The target was a DUF2693 domain-containing protein, of which the sequence used may represent a single domain. The binder was a 65-residue minibinder. All structures and all effects on binding were computed, and none was measured.

Target sequence: MKRTDLSIIMRTAWQMCRATGVTFAECLHKAWQVFKLKIKMRAGIVQFFYLKSSTGELRQAFGTLKDDLCPETKGDDRKPNKHLVTYYDTVAEGWRSFRMFNFVKVI

Starting binder: QPPTLPSREVLRAARRVLSRREFRRWRRKTAALLAGEIPDDDADMRAWIRAMGRIYEYLERRAAQ

Modelled complex:
């Protein structure tokens, strides 16, 4: 992990804390969990769970960010939302996103 | 406005709100994270997160006065 990664995690947790009213400690814990999830997804397919923001229902994901497992992107110029996690769902065969705070766990 | 690591402001807040044992644990973990280590979600990491929560709350209270 680089110093810039730690700064990003801290800023993300701070922004989430201000936006949601959840304690900084909880937001920081969530930001760390998602950071680790992204590292694992860059190495392969990860089974994990999160809550759908629309329904609150639990979703099981088999997601990846590994280049050779993802379809070729067409140059998306939208800025990343630091509160959203985007991943390629290998079962759904499509890109999905979830709100970072809704992350539950990795299997 | 988020807490900056490392900084004198954060270090002073940590000394103010953490016990001697908690401070040494927090400082050691902070150094490991700054050195690029990616620890498991273990007791040291959970303690670090709690410590950062207390530090943040202290700094926010001071800023509001």

The site was largely helical, with hydrophobic target residues (L6, M10, W14, F24, A25, L28, W32) lying among polar and basic ones (R3, R11, H29, K36). In the starting model, binder helix 3 laid M45, W48, I49, M52 and Y56 across this surface, from target W32 to W14. Binder helix 2 and the following loop met the target's N-terminus, H29 and W32, while binder P2 rested on target R11 and W14. Each variant was built on, and compared with, the best design so far, called the template.

## Variant 1

Mutating A to R at position 32, I to V at position 38 and Y to Q at position 56 gave a predicted gain. In the binder loop, I38 had only grazed target M1 and I39, whereas the shorter V38 packed against both. On helix 3, Q56 kept the tyrosine's contact with target F24 but gave up W14, and position 32 made no steady contact in either form. Target W32 lost binder L33 and W48 but gained D41. Better seating of the loop may have helped, although no mutation was isolated. This variant became the template.

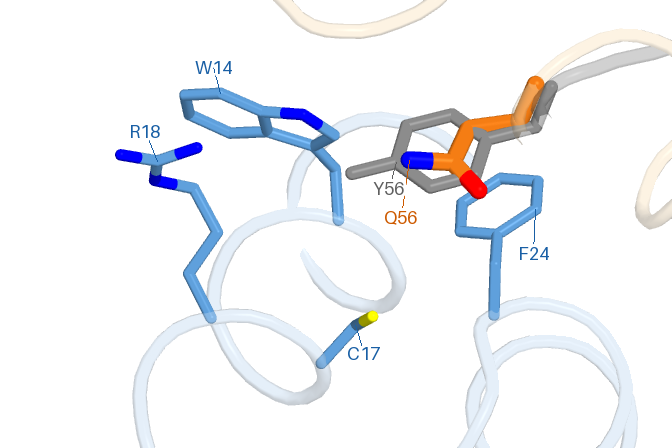
Y to Q at binder position 56 beside target W14, C17, R18 and F24, with the old side chain in gray, the new one in orange and target residues in blue. Here and below, any dashes link polar atoms that lie close in one sampled model; the description keeps to bonds found in a majority of the models.

## Variant 2

With L to I at position 34, E to K at position 37 and D to E at position 40, predicted affinity was essentially unchanged. Binder I34 only skimmed target L6, on which the leucine had packed, but binder L33 took up that contact. Position 37 stayed marginal to target M1, and E40 lost light contacts with target W32 and K36. Binder D42 formed a salt bridge with target K36, so small losses and gains may have cancelled. The template was kept.

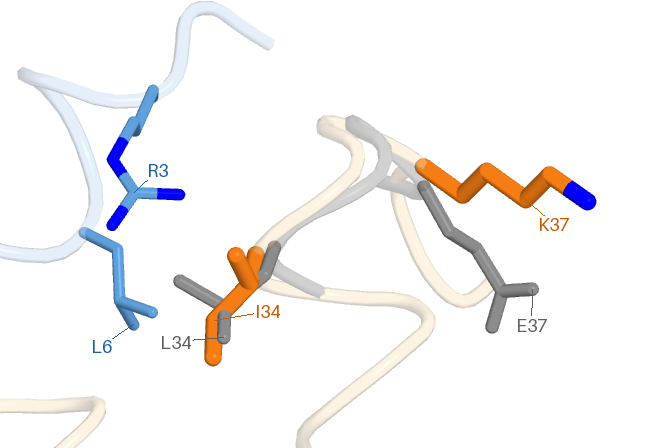
L to I at binder position 34 and E to K at position 37, with target R3 and L6.

## Variant 3

The calculation favored K to M at position 29, A to D at position 31 and Y to E at position 58. None of these helical binder positions held a steady target contact before or after. Elsewhere, binder L5 gained packing on target M10, and L33 and V38 on target W32, while L34, P39 and D41 each lost some packing. The contacts offered no direct explanation, though making the binder less positive might suit a target rich in lysine and arginine. All three mutations were carried into the new template.

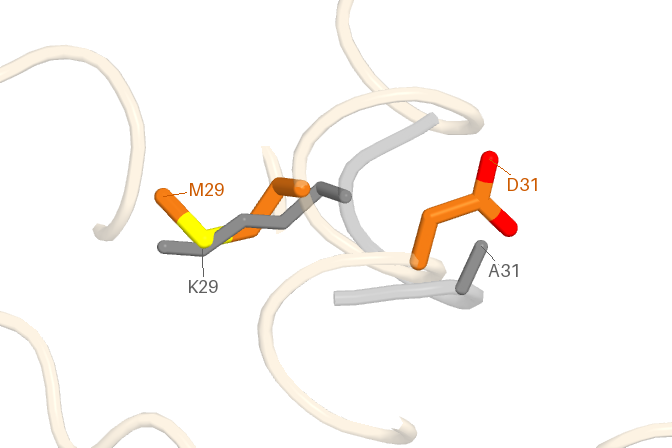
K to M at binder position 29 and A to D at position 31, with no target residue near enough to be drawn.

## Variant 4

A large predicted loss followed L to M at position 33, G to W at position 36 and M to W at position 52. No reliable complex was obtained. In the template, binder L33 packed on target M1 and W32, G36 formed a main-chain hydrogen bond with target M1, and M52 lay against target M10 and L28. Either tryptophan could have crowded these close contacts. The mutations were discarded.

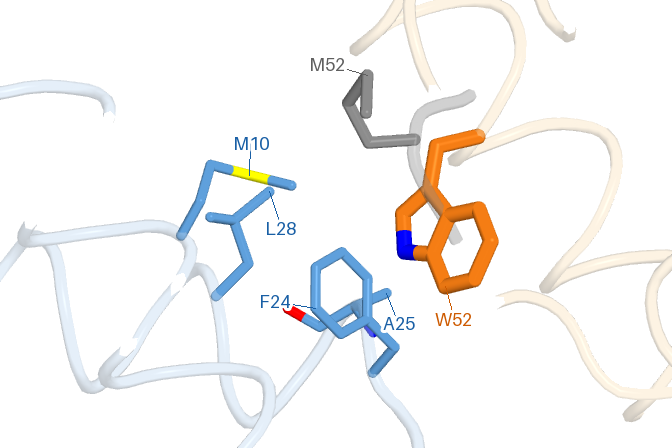
M to W at binder position 52, with target M10, F24, A25 and L28.

## Variant 5

P to I at position 2, D to S at position 41 and E to F at position 60 were together predicted to be highly damaging. Binder I2 packed on target R11 and W14 as the proline had, and F60 remained peripheral to W14. The shorter, neutral S41 lost the aspartate's hydrogen bond to target H29. Binder P3 also left target F24, and L34 lost its backbone hydrogen bond to target R3. Several anchors thus appeared to loosen at once, and the template stood.

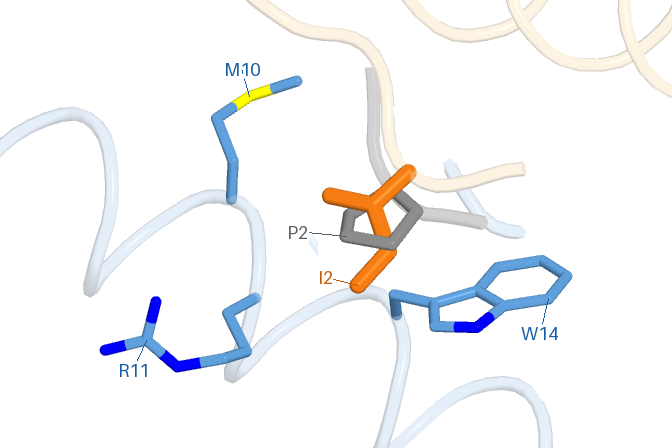
P to I at binder position 2, with target M10, R11 and W14.

## Variant 6

The combination of L to A at position 33, V to M at position 38 and P to Q at position 39 was expected to reduce affinity sharply. The binder could not be placed with confidence. All three original residues packed on target W32, and V38 also reached target M1, F35, K36 and I39. A shortened side chain at 33 and longer, more flexible ones at 38 and 39 may have undone this hydrophobic cluster. None was retained.

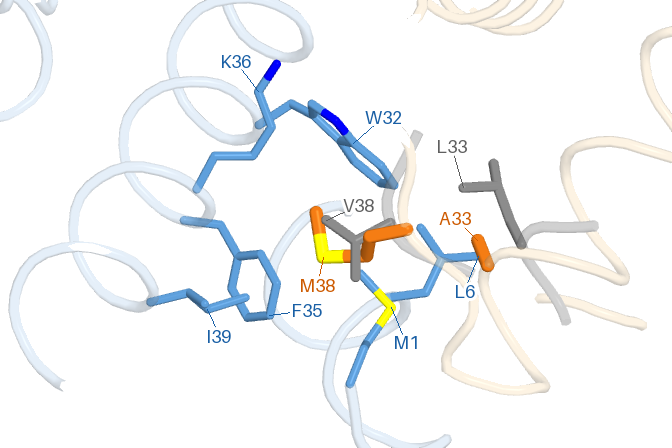
V to M at binder position 38 and L to A at position 33, with target M1, L6, W32, F35, K36 and I39.

## Variant 7

V to I at position 38, E to R at position 60 and A to R at position 63 were predicted to be tolerated, without a gain. Binder I38 kept target M1, W32 and K36 but no longer packed on F35 or I39, suggesting that a similar branched side chain preserved enough of the fit. Neither arginine on helix 3 engaged the target steadily. The template did not change.

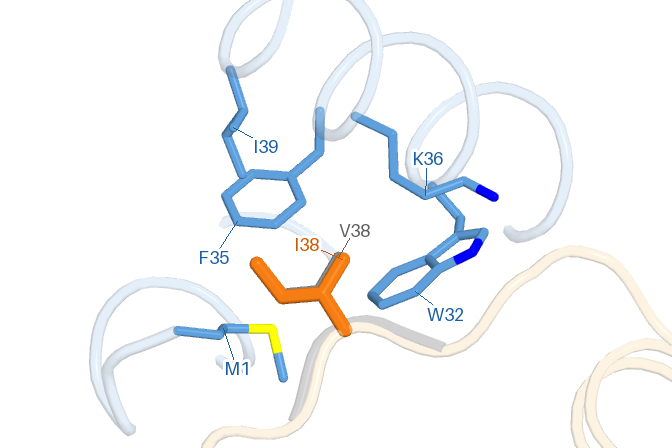
V to I at binder position 38, with target M1, W32, F35, K36 and I39.

## Variant 8

Predicted affinity decreased steeply with P to I at position 3, P to E at position 6 and Q to E at position 56. The modelled placement became uncertain. Binder P3 had packed on target M10 and F24, P6 had brushed target R3, and Q56 had rested on F24. Removing two prolines may have slackened the N-terminal loop, and a charge beside F24 may have been costly to bury. The variant was dropped.

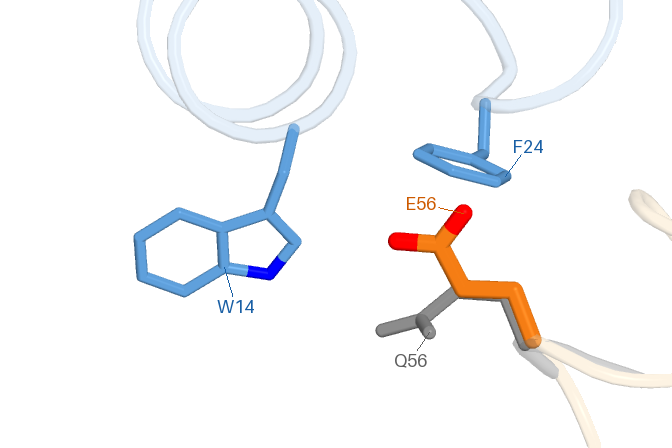
Q to E at binder position 56, with the variant laid onto the earlier design's pose near target W14 and F24.

## Variant 9

L to S at position 34, P to A at position 39 and I to Q at position 49 were disfavored by the calculation. Binder S34 lost the leucine's packing and backbone hydrogen bond with target R3. A39 exchanged packing on target W32 for backbone hydrogen bonds to W32 and K36. Q49 left target A25 but hydrogen-bonded to H29, as did binder R46. The new polar contacts apparently failed to repay the lost packing, which included binder V38 on target W32 and W48 on target M10. The template was retained.

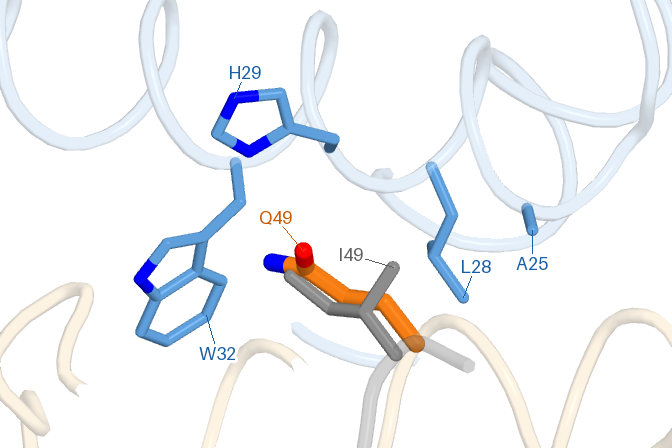
I to Q at binder position 49, with target A25, L28, H29 and W32.

## Variant 10

Introducing L to Y at position 34, D to S at position 40 and G to T at position 53 produced a large predicted loss. No dependable binding mode emerged. Binder L34 had sat against target R3, while D40 lightly touched target K36 and G53 lay just off target F24 and A25. Added bulk at 34 or 53 could have held the binder helices away from the target. These mutations were not kept.

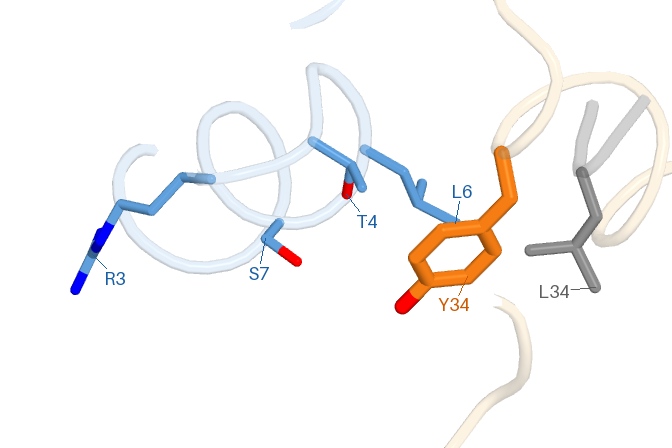
L to Y at binder position 34, with target R3, T4, L6 and S7.

## Variant 11

The calculation strongly disfavored L to R at position 5, D to Y at position 41 and G to A at position 53. It gave no trustworthy arrangement of the two chains. Arginine replaced a binder leucine that packed on hydrophobic target M10, and tyrosine replaced the small hydrogen-bonding partner of target H29. Either could have been disruptive, as could a methyl group near target F24 and A25. The template stayed in place.

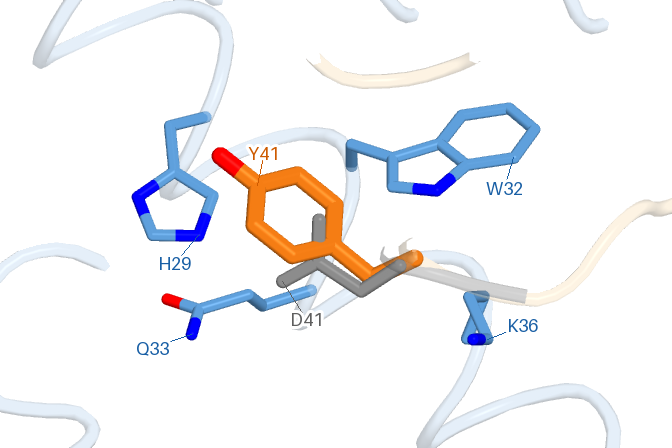
D to Y at binder position 41, with target H29, W32, Q33 and K36.

## Variant 12

Q to E at position 1, P to F at position 2 and M to Q at position 52 were expected to reduce affinity. Binder E1 formed a salt bridge with target R11, and F2 packed on target M10, W14 and F24, with a backbone hydrogen bond to target S7. However, Q52 kept only target L28, binder L5 and W48 also lost target M10, and P3 lost target F24. The rearranged N-terminus seemingly did not offset the thinner hydrophobic cover on M10, and the variant was set aside.

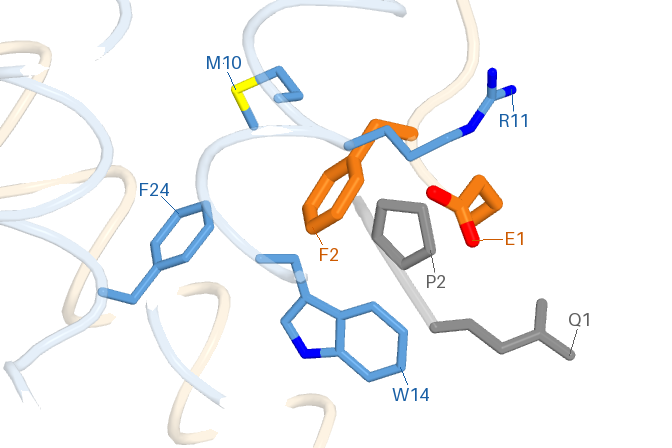
P to F at binder position 2 and Q to E at position 1, with the old binder laid onto the new pose near target M10, R11, W14 and F24.

## Variant 13

Q to P at position 1, V to I at position 38 and Q to F at position 56 were predicted to be neutral. Binder position 1 still only grazed target W14, and I38 kept the valine's partners except target I39. F56 packed on both target W14 and F24, yet this added aromatic contact brought no net advantage in this combination. The template was unchanged.

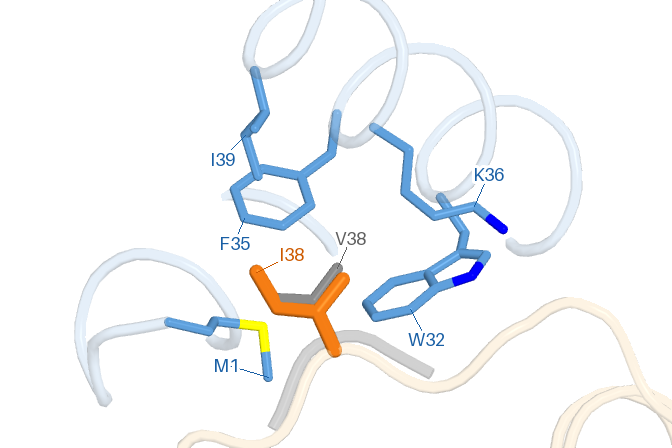
V to I at binder position 38, with target M1, W32, F35, K36 and I39.

## Variant 14

L to H at position 34, V to P at position 38 and I to L at position 49 were predicted to be severely damaging. The complex could not be modelled reliably. The mutations altered the binder's contacts with target R3, with the patch around W32, and with A25, L28 and H29, respectively. Proline restricts the backbone and may have reshaped the loop, although the other two mutations could also have contributed. None was carried forward.

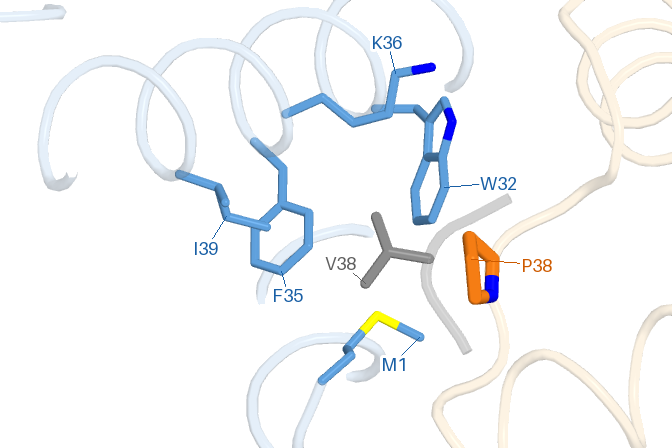
V to P at binder position 38, with the variant laid onto the earlier design's pose near target M1, W32, F35, K36 and I39.

## Variant 15

Predicted affinity fell markedly with G to P at position 36, M to Y at position 45 and Q to M at position 56. Binder Y45 kept target W32 and added a hydrogen bond to H29, M56 reached both target W14 and F24, and D40 gained a salt bridge with target K36. P36, which has no amide hydrogen, lost the main-chain bond to target M1. Binder L33 also left M1, and L34 lost its bond to target R3. Release of the target's N-terminus probably outweighed the gains, and the template was kept.

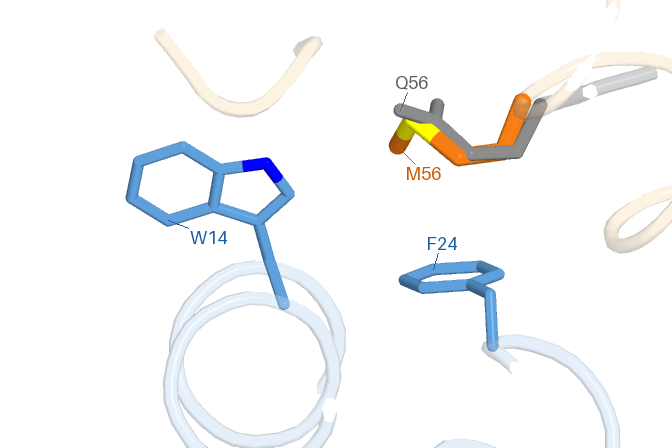
Q to M at binder position 56, with target W14 and F24.

## Variant 16

A large loss was predicted for L to E at position 5, D to N at position 41 and I to L at position 49. No convincing docked structure resulted. As in variant 11, a charge replaced the binder leucine on target M10, and the aspartate facing target H29 was removed. L49 was shared with variant 14, so the cause could not be narrowed to one position. The variant was discarded.

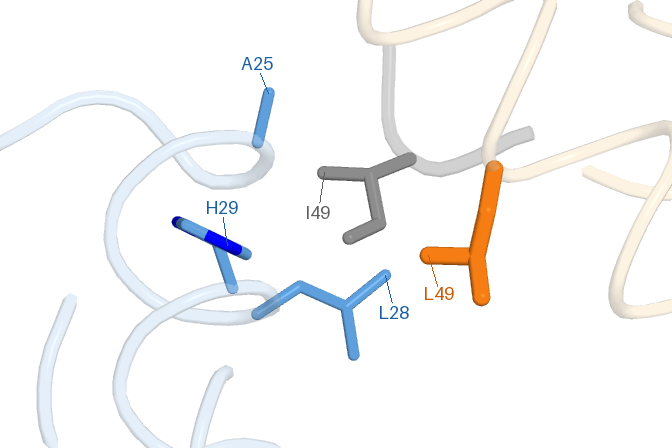
I to L at binder position 49, with target A25, L28 and H29.

## Variant 17

Q to S at position 1, W to F at position 48 and I to E at position 49 left predicted affinity about level. Binder S1 remained marginal to target W14, and the smaller F48 kept target M10 but lost L28. E49 gave up target A25, still packed on L28 and H29, and hydrogen-bonded to H29 as binder D41 ceased to. One carboxylate may have stood in for the other, showing that position 49 need not be hydrophobic in the model. The template was retained.

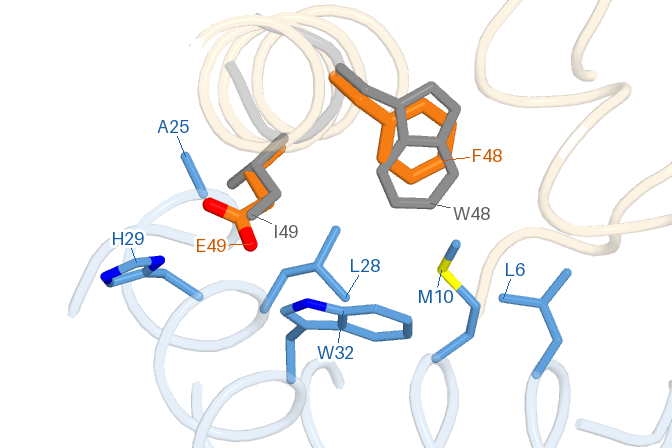
I to E at binder position 49 and W to F at position 48, with target L6, M10, A25, L28, H29 and W32.

## Final design

Variant 3 was the best design overall, with a confidently modelled interface and a large predicted gain over the start. It carried M29, D31, R32, V38, Q56 and E58.

Final binder: QPPTLPSREVLRAARRVLSRREFRRWRRMTDRLLAGEVPDDDADMRAWIRAMGRIQEELERRAAQ

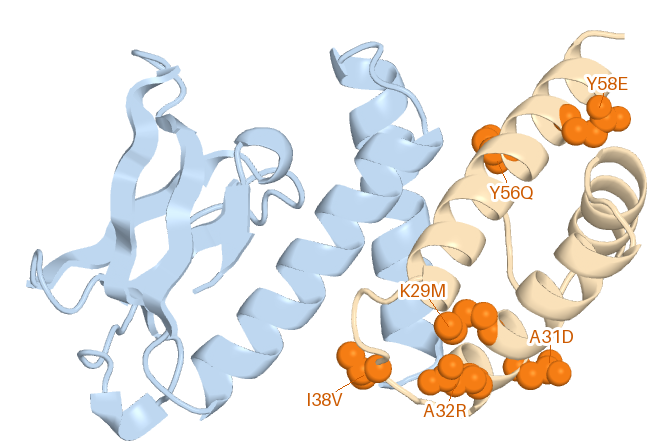
The whole final complex, with the target in pale blue, the binder in pale orange and side chains that differ from the start as orange spheres.

Because mutations were always tested together, preferences at single positions remained inferences. The predictions favored hydrophobic cover of target M10, F24 and L28 by binder P3, L5, W48 and M52, with P2 against target R11 and W14. Around target M1 and W32, they favored binder L33, P39, M45 and a compact branched residue, valine or isoleucine, at 38. Binder G36 and L34 supplied backbone hydrogen bonds to target M1 and R3, and a carboxylate at binder position 41, or alternatively 49, suited target H29. Binder positions 34, 48 and 56 accepted isoleucine, phenylalanine and phenylalanine, respectively, and peripheral positions such as 1, 37, 60 and 63 tolerated change.

The calculation disfavored variants that put a charge at binder position 5, proline at 38, or bulky or polar residues at 34 or 52, and those that replaced L33, the N-terminal prolines, or the glycines at 36 and 53. Extra hydrogen bonds and salt bridges did not rescue predicted affinity when packing on target M10 or the hold on the target's N-terminus was lost.